# Reading a Binder Interface Through Successive Changes

The target is a nucleotidyltransferase family protein from *Clostridium*; the sequence shown may be one domain of it.

Target sequence: MLKREDIMEILEELNFPKEHYWVLAGASLVMHGVKNETRDIDLGCSKFLFESLIKNGYKPIVLKNSSRVIRVNEGLEIFEEWNVDNVELINNLPVGSLESIRKHKIKLGREKDLRDIELIDSFLQQK

Starting binder, 65 residues: QFSEALLRFFEFNYLRALAGGSEDDEDSDSDIPRENYEDPKAPYVFKTLAGQRAFAENARRLFAQ

In silico complex, binder last:
Amino acid sequence: MLKREDIMEILEELNFPKEHYWVLAGASLVMHGVKNETRDIDLGCSKFLFESLIKNGYKPIVLKNSSRVIRVNEGLEIFEEWNVDNVELINNLPVGSLESIRKHKIKLGREKDLRDIELIDSFLQQK
Amino acid sequence: QFSEALLRFFEFNYLRALAGGSEDDEDSDSDIPRENYEDPKAPYVFKTLAGQRAFAENARRLFAQ
């Protein structure tokens, strides 16, 4: 399981240009403090970053909605242009805003996504 | 050298791959349901520790400039 510090160390070490990606999904909730831990790091990125990875030998997978993803391992996925309305810097890392992540989870609508929406809403009300 | 956090992350995900976690894993934390993939059995690009380390080395080199 990954804590906030683990996510920070991993992403800083990979050294992707921070203006070209943003942390999504469970990892974003850990960075915001909504959750304590997660198993995976999911990133959205600009077309520029995604094409750079392809040019350097990483094979994309095409999704049903014609978007693309690079799956590095079981726990690291990099999605072309899974956009957010706002990016926040948290511990000097680019993270999708909670409102953006909430919007993504509404669209996904799985049982676990609905539970995450409740966690996000509770977190925002305590602020 | 790579941090302990990155090496543990690679080792953990290597062990997940060996346990068959890539196939029909309903417990995935990914925000994209597996049914949205064009190929539901799409392979992970770097299933070996050597491959994962090579990815990290290449990423650091590619964007360090």

Every structure and every binding outcome below is a computed estimate, not a measurement, and would need to be confirmed by experiment.

## Trial 1: Ser22Asn/Ala59Phe

The starting design is the first current lead. Its Ser22, in a loop, only grazes the target's Glu74. Ala59, in the second helix, sits against the target's Phe16. The predicted effect of Ser22Asn/Ala59Phe on binding is neutral, and the current lead stays. Asn22 has no lasting contact, while Phe59 reaches the target's Phe16, Pro17, Leu49 and Leu53. The binder's own Phe63 loses its contact with Phe16, so the larger ring may partly replace packing that already existed.

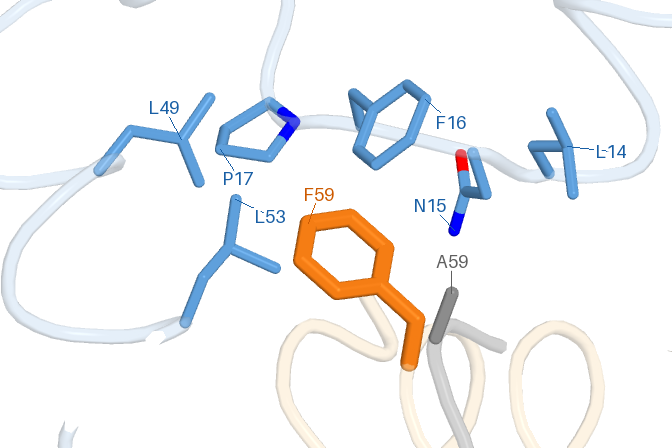
Close-up of Ala59Phe, with the old side chain gray, the new one orange, and target residues including Phe16, Pro17, Leu49 and Leu53 blue. These views use one predicted model apiece and draw its polar contacts as dashes; a bond that most other predictions lack is treated as absent in the text.

## Trial 2: Asn13Asp/Phe46Met

Asn13, in the first helix, packs on the target's Asn73 and Glu74, and its side chain hydrogen-bonds to the backbone of Gly75. Phe46, in a loop, packs on the target's Tyr58 and Val72 and pairs with Val72 backbone to backbone. The computed entry for Asn13Asp/Phe46Met lists its effect on binding as strongly unfavorable, and the current lead stays. The model cannot place this variant with confidence, so no new contacts can be read. One plausible factor is the negative charge that Asp13 would bring close to Glu74.

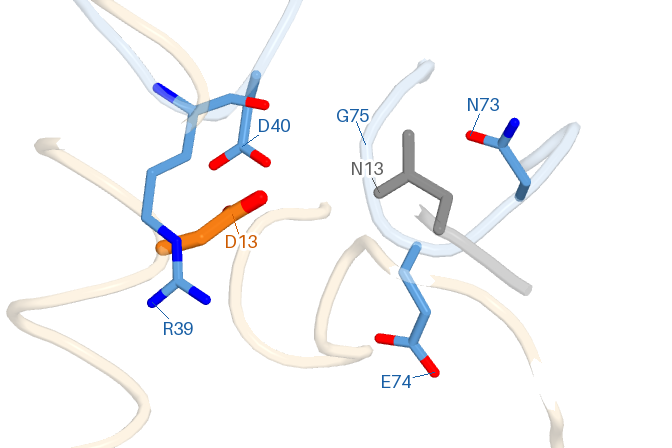
Close-up of Asn13Asp, with the variant laid onto the earlier design's pose, near target residues Asn73, Glu74 and Gly75.

## Trial 3: Arg8Ile/Ala17Leu

Both residues lie in the first helix. Arg8 forms a salt bridge with the target's Asp6, and Ala17 packs on the target's Glu74. Should Arg8Ile/Ala17Leu be made, recognition of the target is expected to deteriorate, so the current lead stays. Ile8 finds no lasting contact and Leu17 merely brushes Glu74, although the binder's Asp25 gains a salt bridge with the target's Arg110. Leucine's oily side chain probably gains little beside a charged glutamate, but the pair does not show which change does the harm.

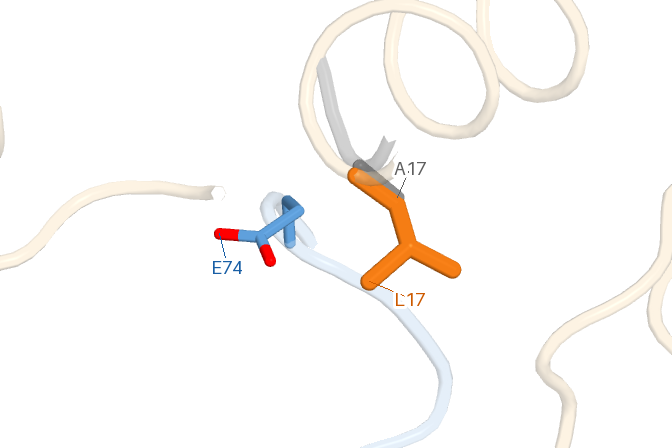
Close-up of Ala17Leu beside target residue Glu74.

## Trial 4: Arg16Gln/Ala17Lys

Arg16, also in the first helix, forms a salt bridge with the target's Asp40 and packs on Glu74, though it lies near the like-charged Arg39. Its neighbor Ala17 packs on Glu74. The predicted effect of Arg16Gln/Ala17Lys on binding is strongly negative, and the current lead stays. No trustworthy pose emerges. Glutamine has no charge with which to keep the salt bridge to Asp40, which may contribute; the part played by Lys17 cannot be separated.

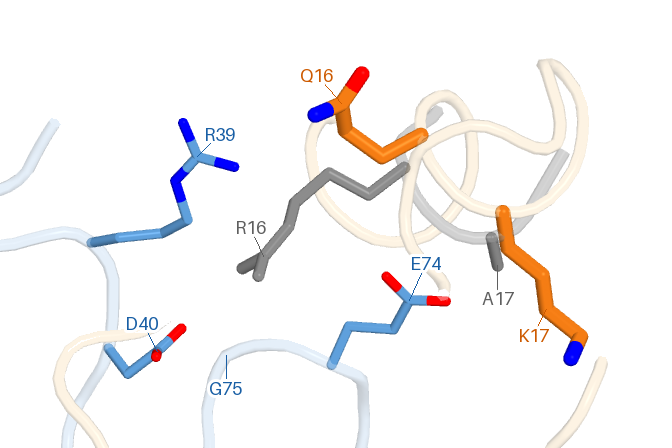
Close-up of Arg16Gln and Ala17Lys, near target residues Arg39, Asp40, Glu74 and Gly75.

## Trial 5: Phe46Asn/Asn58Gln

Phe46 has the contacts described in trial 2. Asn58, in the second helix, hydrogen-bonds to the target's Tyr58 and packs on it. The computed entry for Phe46Asn/Asn58Gln lists its effect on binding as null, and the current lead stays. Asn46 gives up the side-chain packing but keeps the backbone pairing with Val72, and Gln58 keeps both contacts with Tyr58. Glutamine is also polar, which probably explains why it can stand in for asparagine here.

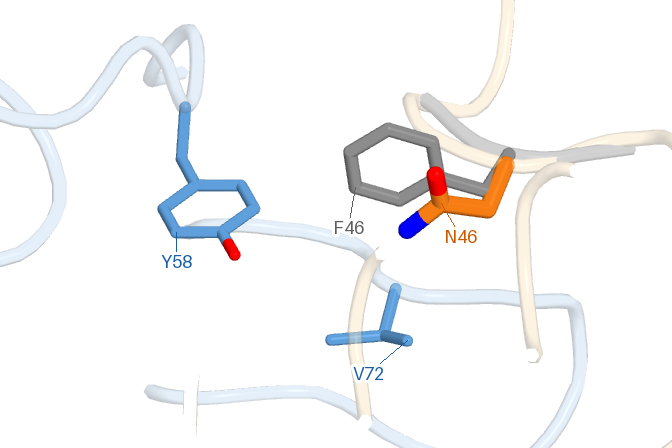
Close-up of Phe46Asn, near target residues Tyr58 and Val72.

## Trial 6: Arg8Ile/Ala59Val

Arg8 again starts with its salt bridge to the target's Asp6, and Ala59 with its contact to the target's Phe16. Should Arg8Ile/Ala59Val be made, recognition of the target is predicted to continue unaltered, and the current lead stays. Ile8 again finds no steady partner, while Val59 still packs on Phe16, as a small nonpolar side chain plausibly can. Since Arg8Ile is tolerated here, Ala17Leu becomes the likelier source of the loss in trial 3.

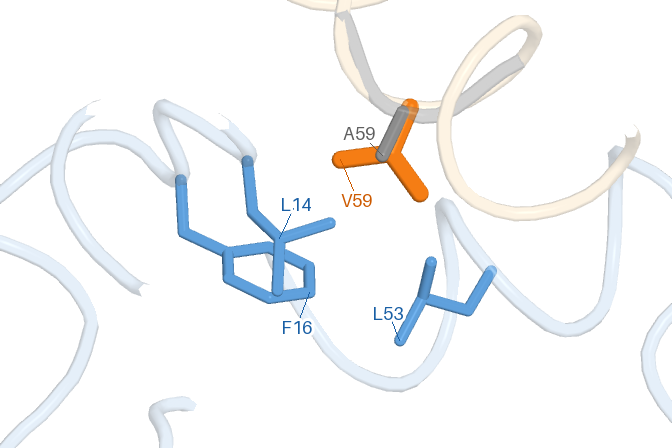
Close-up of Ala59Val, near target residues Leu14, Phe16 and Leu53.

## Trial 7: Phe9Thr/Asn36Ile/Phe46Trp

Phe9, in the first helix, packs on the target's Leu2, Ile10, Gly75 and Leu76. Asn36, in a loop, pairs with the target's Lys64 backbone to backbone, and Phe46 is as before. The predicted effect of Phe9Thr/Asn36Ile/Phe46Trp on binding is strongly negative, and the current lead stays. The model settles on no reliable pose. Threonine is smaller and more polar than phenylalanine, so it would probably fill this nonpolar site poorly, but three simultaneous changes leave the blame shared.

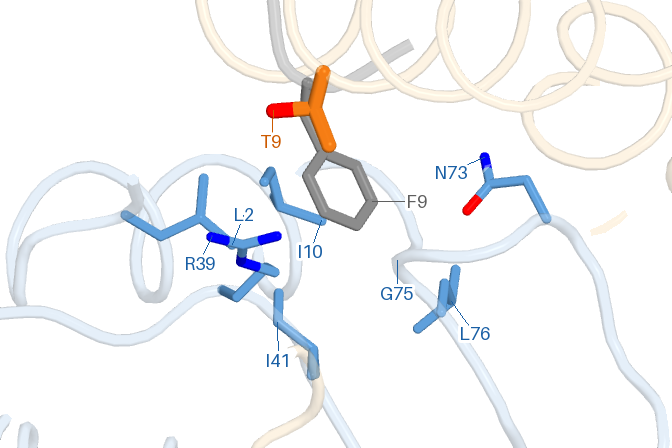
Close-up of Phe9Thr, near target residues including Leu2, Ile10, Ile41, Gly75 and Leu76.

## Trial 8: Ser22Asn/Asp31Asn

Ser22 only grazes the target's Glu74. Asp31, in a loop, packs on the target's Ala25 and Leu108 and forms salt bridges with Lys105 and Arg110, but sits near the like-charged Asp113. The computed entry for Ser22Asn/Asp31Asn lists its effect on binding as null, and the current lead stays. Asn31 loses the salt bridges, keeps the packing and adds Trp82. Relief from Asp113's repulsion may offset the lost attraction.

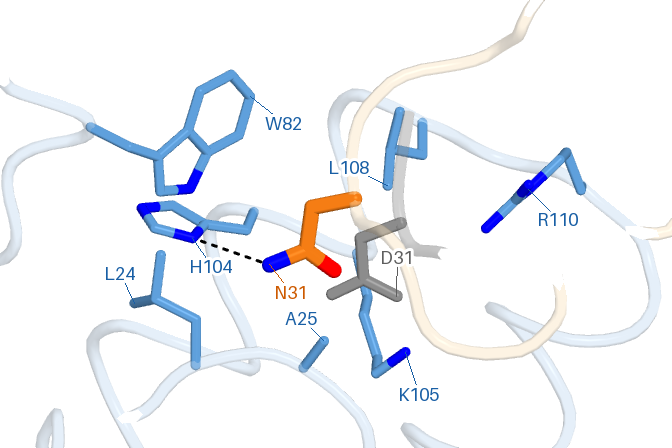
Close-up of Asp31Asn, near target residues including Ala25, Trp82, Lys105, Leu108 and Arg110.

## Trial 9: Asn36Asp/Glu38Val/Leu62Met

Asn36 pairs with the backbone of the target's Lys64, and Glu38, in the same loop, packs on that lysine. Leu62, in the second helix, packs on the target's Asn56. Should Asn36Asp/Glu38Val/Leu62Met be made, recognition of the target is expected to improve, and this variant becomes the current lead. Asp36 keeps its backbone pairing. Val38 now packs on the target's Val62, Leu63 and Lys64, and Met62 on Ser52, Leu53 and Asn56. The added nonpolar contact probably helps, though the three changes are not separated.

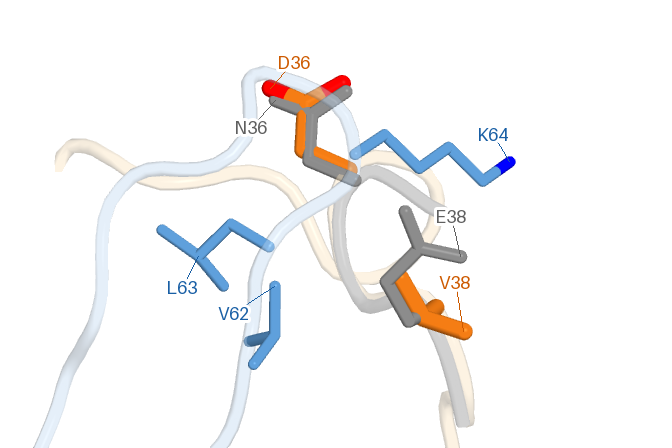
Close-up of Asn36Asp and Glu38Val, near target residues Val62, Leu63 and Lys64.

## Trial 10: Phe9Leu/Asn13Tyr

In the new lead, Phe9 packs on the target's Ile41 as well as Leu2, Ile10, Gly75 and Leu76. Asn13 still packs on Asn73 and Glu74 and bonds to the backbone of Gly75. The predicted effect of Phe9Leu/Asn13Tyr on binding is strongly negative, and the current lead stays. Again no pose is dependable. Tyrosine is much bulkier than asparagine and may not fit where Asn13 did; leucine, though nonpolar, also lacks phenylalanine's ring.

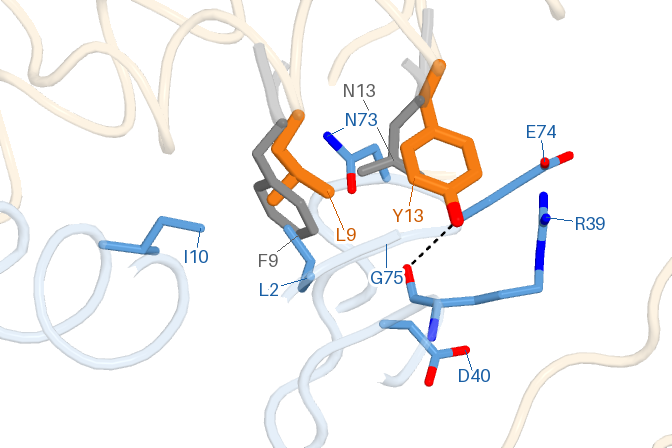
Close-up of Phe9Leu and Asn13Tyr, near target residues including Ile10, Asn73, Glu74 and Gly75.

## Trial 11: Arg8Leu/Pro33Leu

Arg8 forms its salt bridge with the target's Asp6, and Pro33, in a loop, packs on the target's Arg110. The computed entry for Arg8Leu/Pro33Leu lists its effect on binding as unfavorable, and the current lead stays. Leu8 has no steady contact, while Leu33 still packs on Arg110. Nearby, the binder's Asp29 trades a backbone hydrogen bond to the target's Asp40 for a salt bridge with Lys35. Losing proline's rigidity may loosen the loop, but the contacts do not settle the matter.

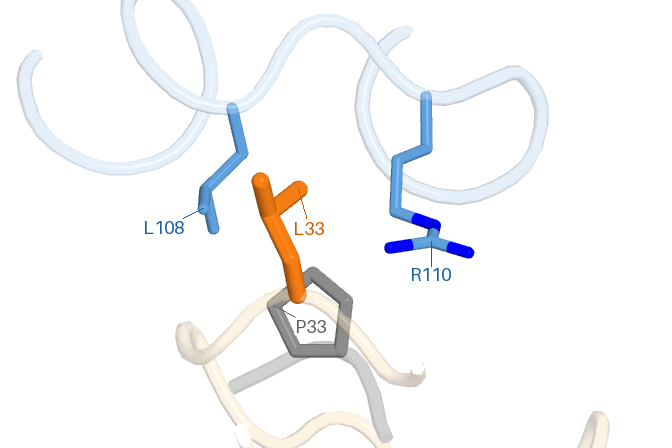
Close-up of Pro33Leu, near target residues Leu108 and Arg110.

## Trial 12: Ala42Pro/Ala56Gly

Ala42, in a loop, packs on the target's Ile61 and its backbone hydrogen-bonds to Arg71. Ala56, in the second helix, only skims the target's Leu14. Should Ala42Pro/Ala56Gly be made, recognition of the target is predicted to deteriorate, and the current lead stays. Pro42 keeps its contacts and adds packing on Arg71. Elsewhere, the binder's Phe55 loses the target's Phe16, and Arg60 its hydrogen bond to the backbone of Glu13. Glycine tends to weaken helices, which may explain the shifts around position 56.

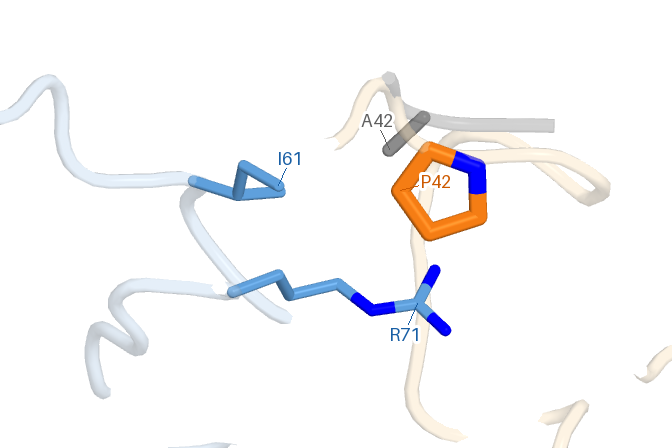
Close-up of Ala42Pro, near target residues Ile61 and Arg71.

## Trial 13: Ser3Ala/Arg34Tyr/Phe63Ala

Ser3, in a loop, hydrogen-bonds to the target's Glu13 through both backbone and side chain. Arg34, in another loop, forms a salt bridge with the target's Glu77 but lies near Arg71. Phe63, in the second helix, packs on the target's Phe16, Pro17 and Leu49. The predicted effect of Ser3Ala/Arg34Tyr/Phe63Ala on binding is strongly negative, and the current lead stays. The variant has no reliable pose. Alanine is too small to replace Phe63's packing, a likely contributor among three changes.

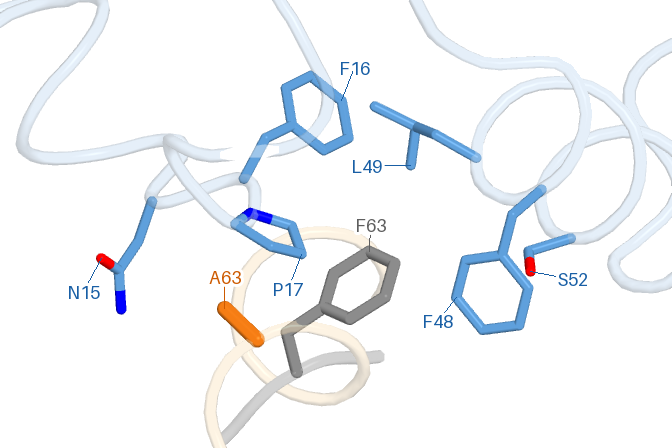
Close-up of Phe63Ala, near target residues including Phe16, Pro17, Leu49 and Ser52.

## Trial 14: Ser30Tyr/Phe46Leu

Ser30, in a loop, makes a backbone hydrogen bond to the target's Arg110. Phe46 packs on the target's Tyr58 and pairs with the backbone of Val72. The computed entry for Ser30Tyr/Phe46Leu lists its effect on binding as null, and the current lead stays. Tyr30 loses the bond to Arg110 but packs on the target's Trp82; Leu46 keeps its contacts and adds packing on Val72. New aromatic contact may roughly balance what is lost.

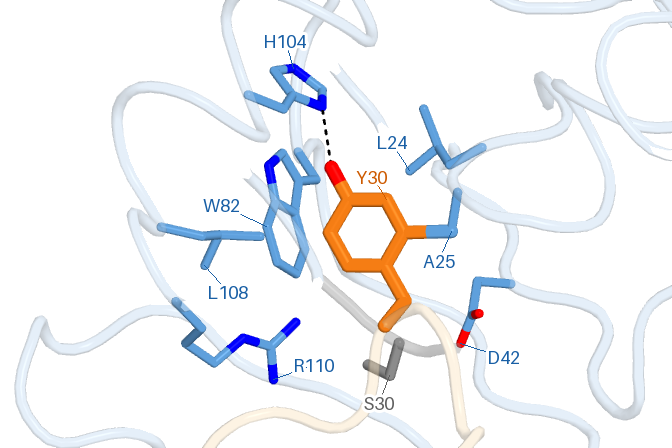
Close-up of Ser30Tyr, near target residues including Trp82, Leu108 and Arg110.

## Trial 15: Phe9Thr/Val45Thr

Phe9 fills the same nonpolar site as in trial 10. Val45, in a loop, packs on the target's Tyr58 and Arg71 and pairs with Arg71 backbone to backbone. Should Phe9Thr/Val45Thr be made, recognition of the target is expected to deteriorate severely, and the current lead stays. No confident placement results. Both changes put a polar group where a nonpolar side chain had packed, which probably weakens the fit.

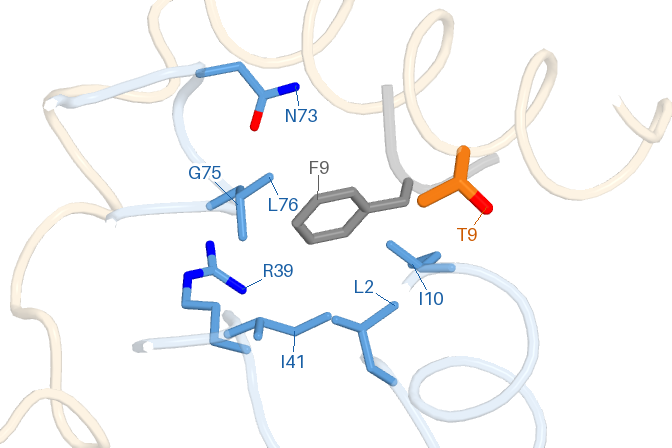
Close-up of Phe9Thr, near target residues including Leu2, Ile10, Ile41 and Leu76.

## Trial 16: Phe12Glu/Glu35Ser

Phe12, in the first helix, packs on the target's Met1. Glu35, in a loop, makes a backbone hydrogen bond to the target's Lys64. The predicted effect of Phe12Glu/Glu35Ser on binding is neutral, and the current lead stays. Glu12 hardly meets Met1, while Ser35 keeps its hydrogen bond. Because the binder's backbone makes that bond, changing the side chain plausibly costs little.

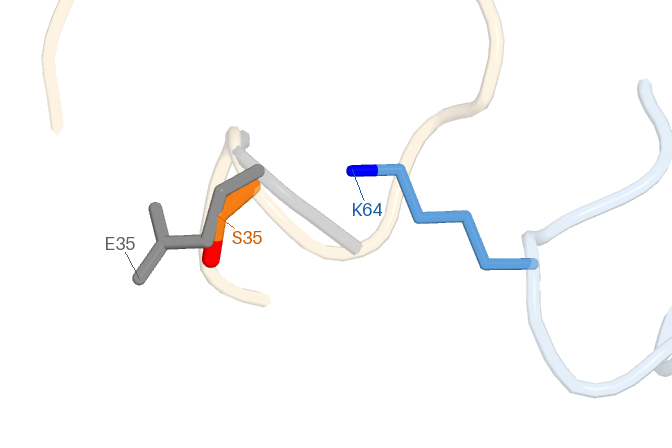
Close-up of Glu35Ser, near target residue Lys64.

## Trial 17: Ile32Val/Phe46Ser

Ile32, in a loop, packs on the target's Leu63, Phe79 and Trp82. Phe46 packs on Tyr58 and pairs with the backbone of Val72. The computed entry for Ile32Val/Phe46Ser lists its effect on binding as favorable, and this variant becomes the current lead. Val32 keeps all three partners, whereas Ser46 only grazes the target's Val72 and Asn73. Elsewhere, the binder's Asp29 gains a side-chain bond to the backbone of Arg39, and Phe55 gains packing on Leu53. These contacts do not clearly explain the gain.

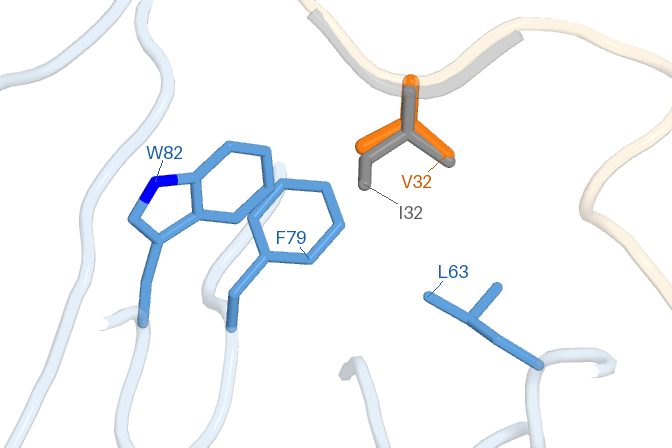
Close-up of Ile32Val, near target residues Leu63, Phe79 and Trp82.

## Trial 18: Ser46Gly/Phe55Pro

Ser46 barely meets the target. Phe55, in the second helix, packs on the target's Leu14, Phe16, Leu53, Tyr58 and Val72. Should Ser46Gly/Phe55Pro be made, recognition of the target is predicted to deteriorate severely, and the current lead stays. The model offers no dependable pose. Proline commonly disrupts helices and also lacks phenylalanine's aromatic ring, so Phe55Pro is the likelier culprit, though it was not tried alone.

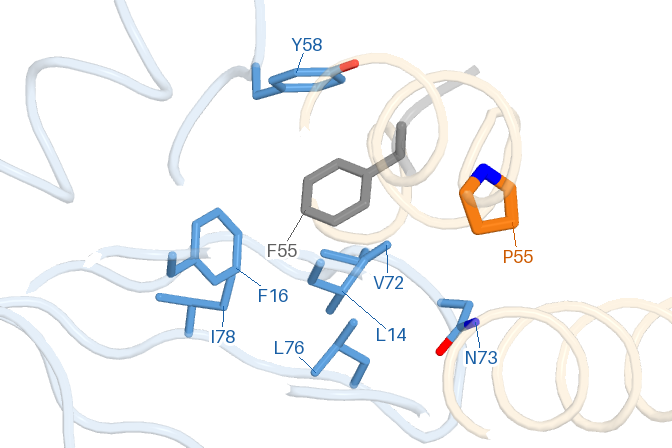
Close-up of Phe55Pro, with the variant laid onto the earlier design's pose, near target residues including Leu14, Phe16, Tyr58 and Val72.

## Trial 19: Phe12Trp/Asn58His

Phe12 now only brushes the target's Arg39, and Asn58 hydrogen-bonds to the target's Tyr58 and packs on it. The predicted effect of Phe12Trp/Asn58His on binding is positive, and this variant becomes the current lead. Trp12 packs on Arg39, and His58 reaches Asn56 as well as Tyr58. The binder's Phe10 also gains Val72 and Leu76, while Arg8 loses its salt bridge with Asp6. Broad aromatic surface suits a cationic side chain, which may favor Trp12, but the two changes are not separated.

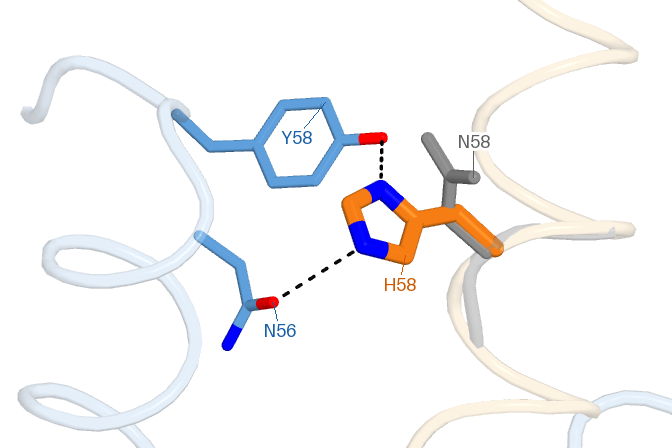
Close-up of Asn58His, near target residues Asn56 and Tyr58.

## The Final Design

The last lead is the best design overall, and it is predicted to bind far better than the starting design.

Final binder: QFSEALLRFFEWNYLRALAGGSEDDEDSDSDVPREDYVDPKAPYVSKTLAGQRAFAEHARRMFAQ

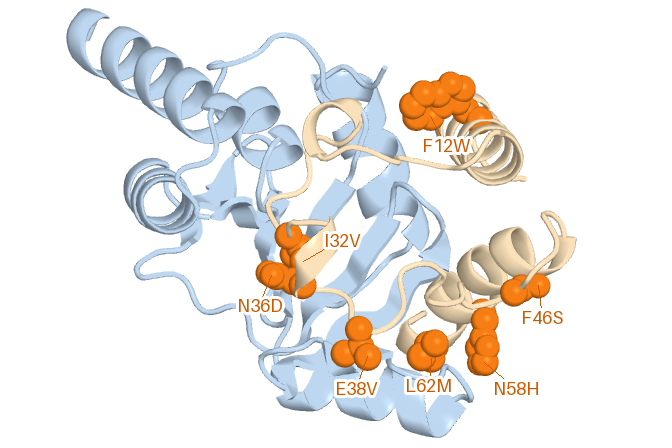
The whole final complex, with the target pale blue, the binder pale orange, and the side chains that differ from the start shown as orange spheres.

## What This Target Wants from a Binder

The predictions favor large nonpolar side chains at the binder's helical positions. Phe9 serves the target's Leu2, Ile10, Ile41 and Leu76; Phe55 and Phe63 serve the region around Phe16. Every variant that replaced one of these three fared far worse, though always alongside other changes. Position 59 tolerates alanine, valine or phenylalanine.

Next to Glu74, the predictions favor keeping Asn13, Arg16 and Ala17, with Arg16 also meeting Asp40. Changes here coincided with losses, but none was tested alone. Arg8 looks more dispensable.

In the loops, much of the recognition runs through the backbone, notably at Asp36 with Lys64 and Val45 with Arg71. Nonpolar Val32 and Val38 suit their surroundings, while position 46 needs no large side chain. Acidic residues such as Asp25, Glu26 and Asp29 face the target's basic Arg110, Arg115 and Arg39. Asp31 also meets Lys105, yet asparagine was tolerated there.

At the edges, Trp12 against Arg39 and His58 against Asn56 and Tyr58 came with a predicted gain. What the predictions advise against is shrinking the aromatic anchors, placing proline at position 55, and altering the Glu74 contacts without testing each change separately.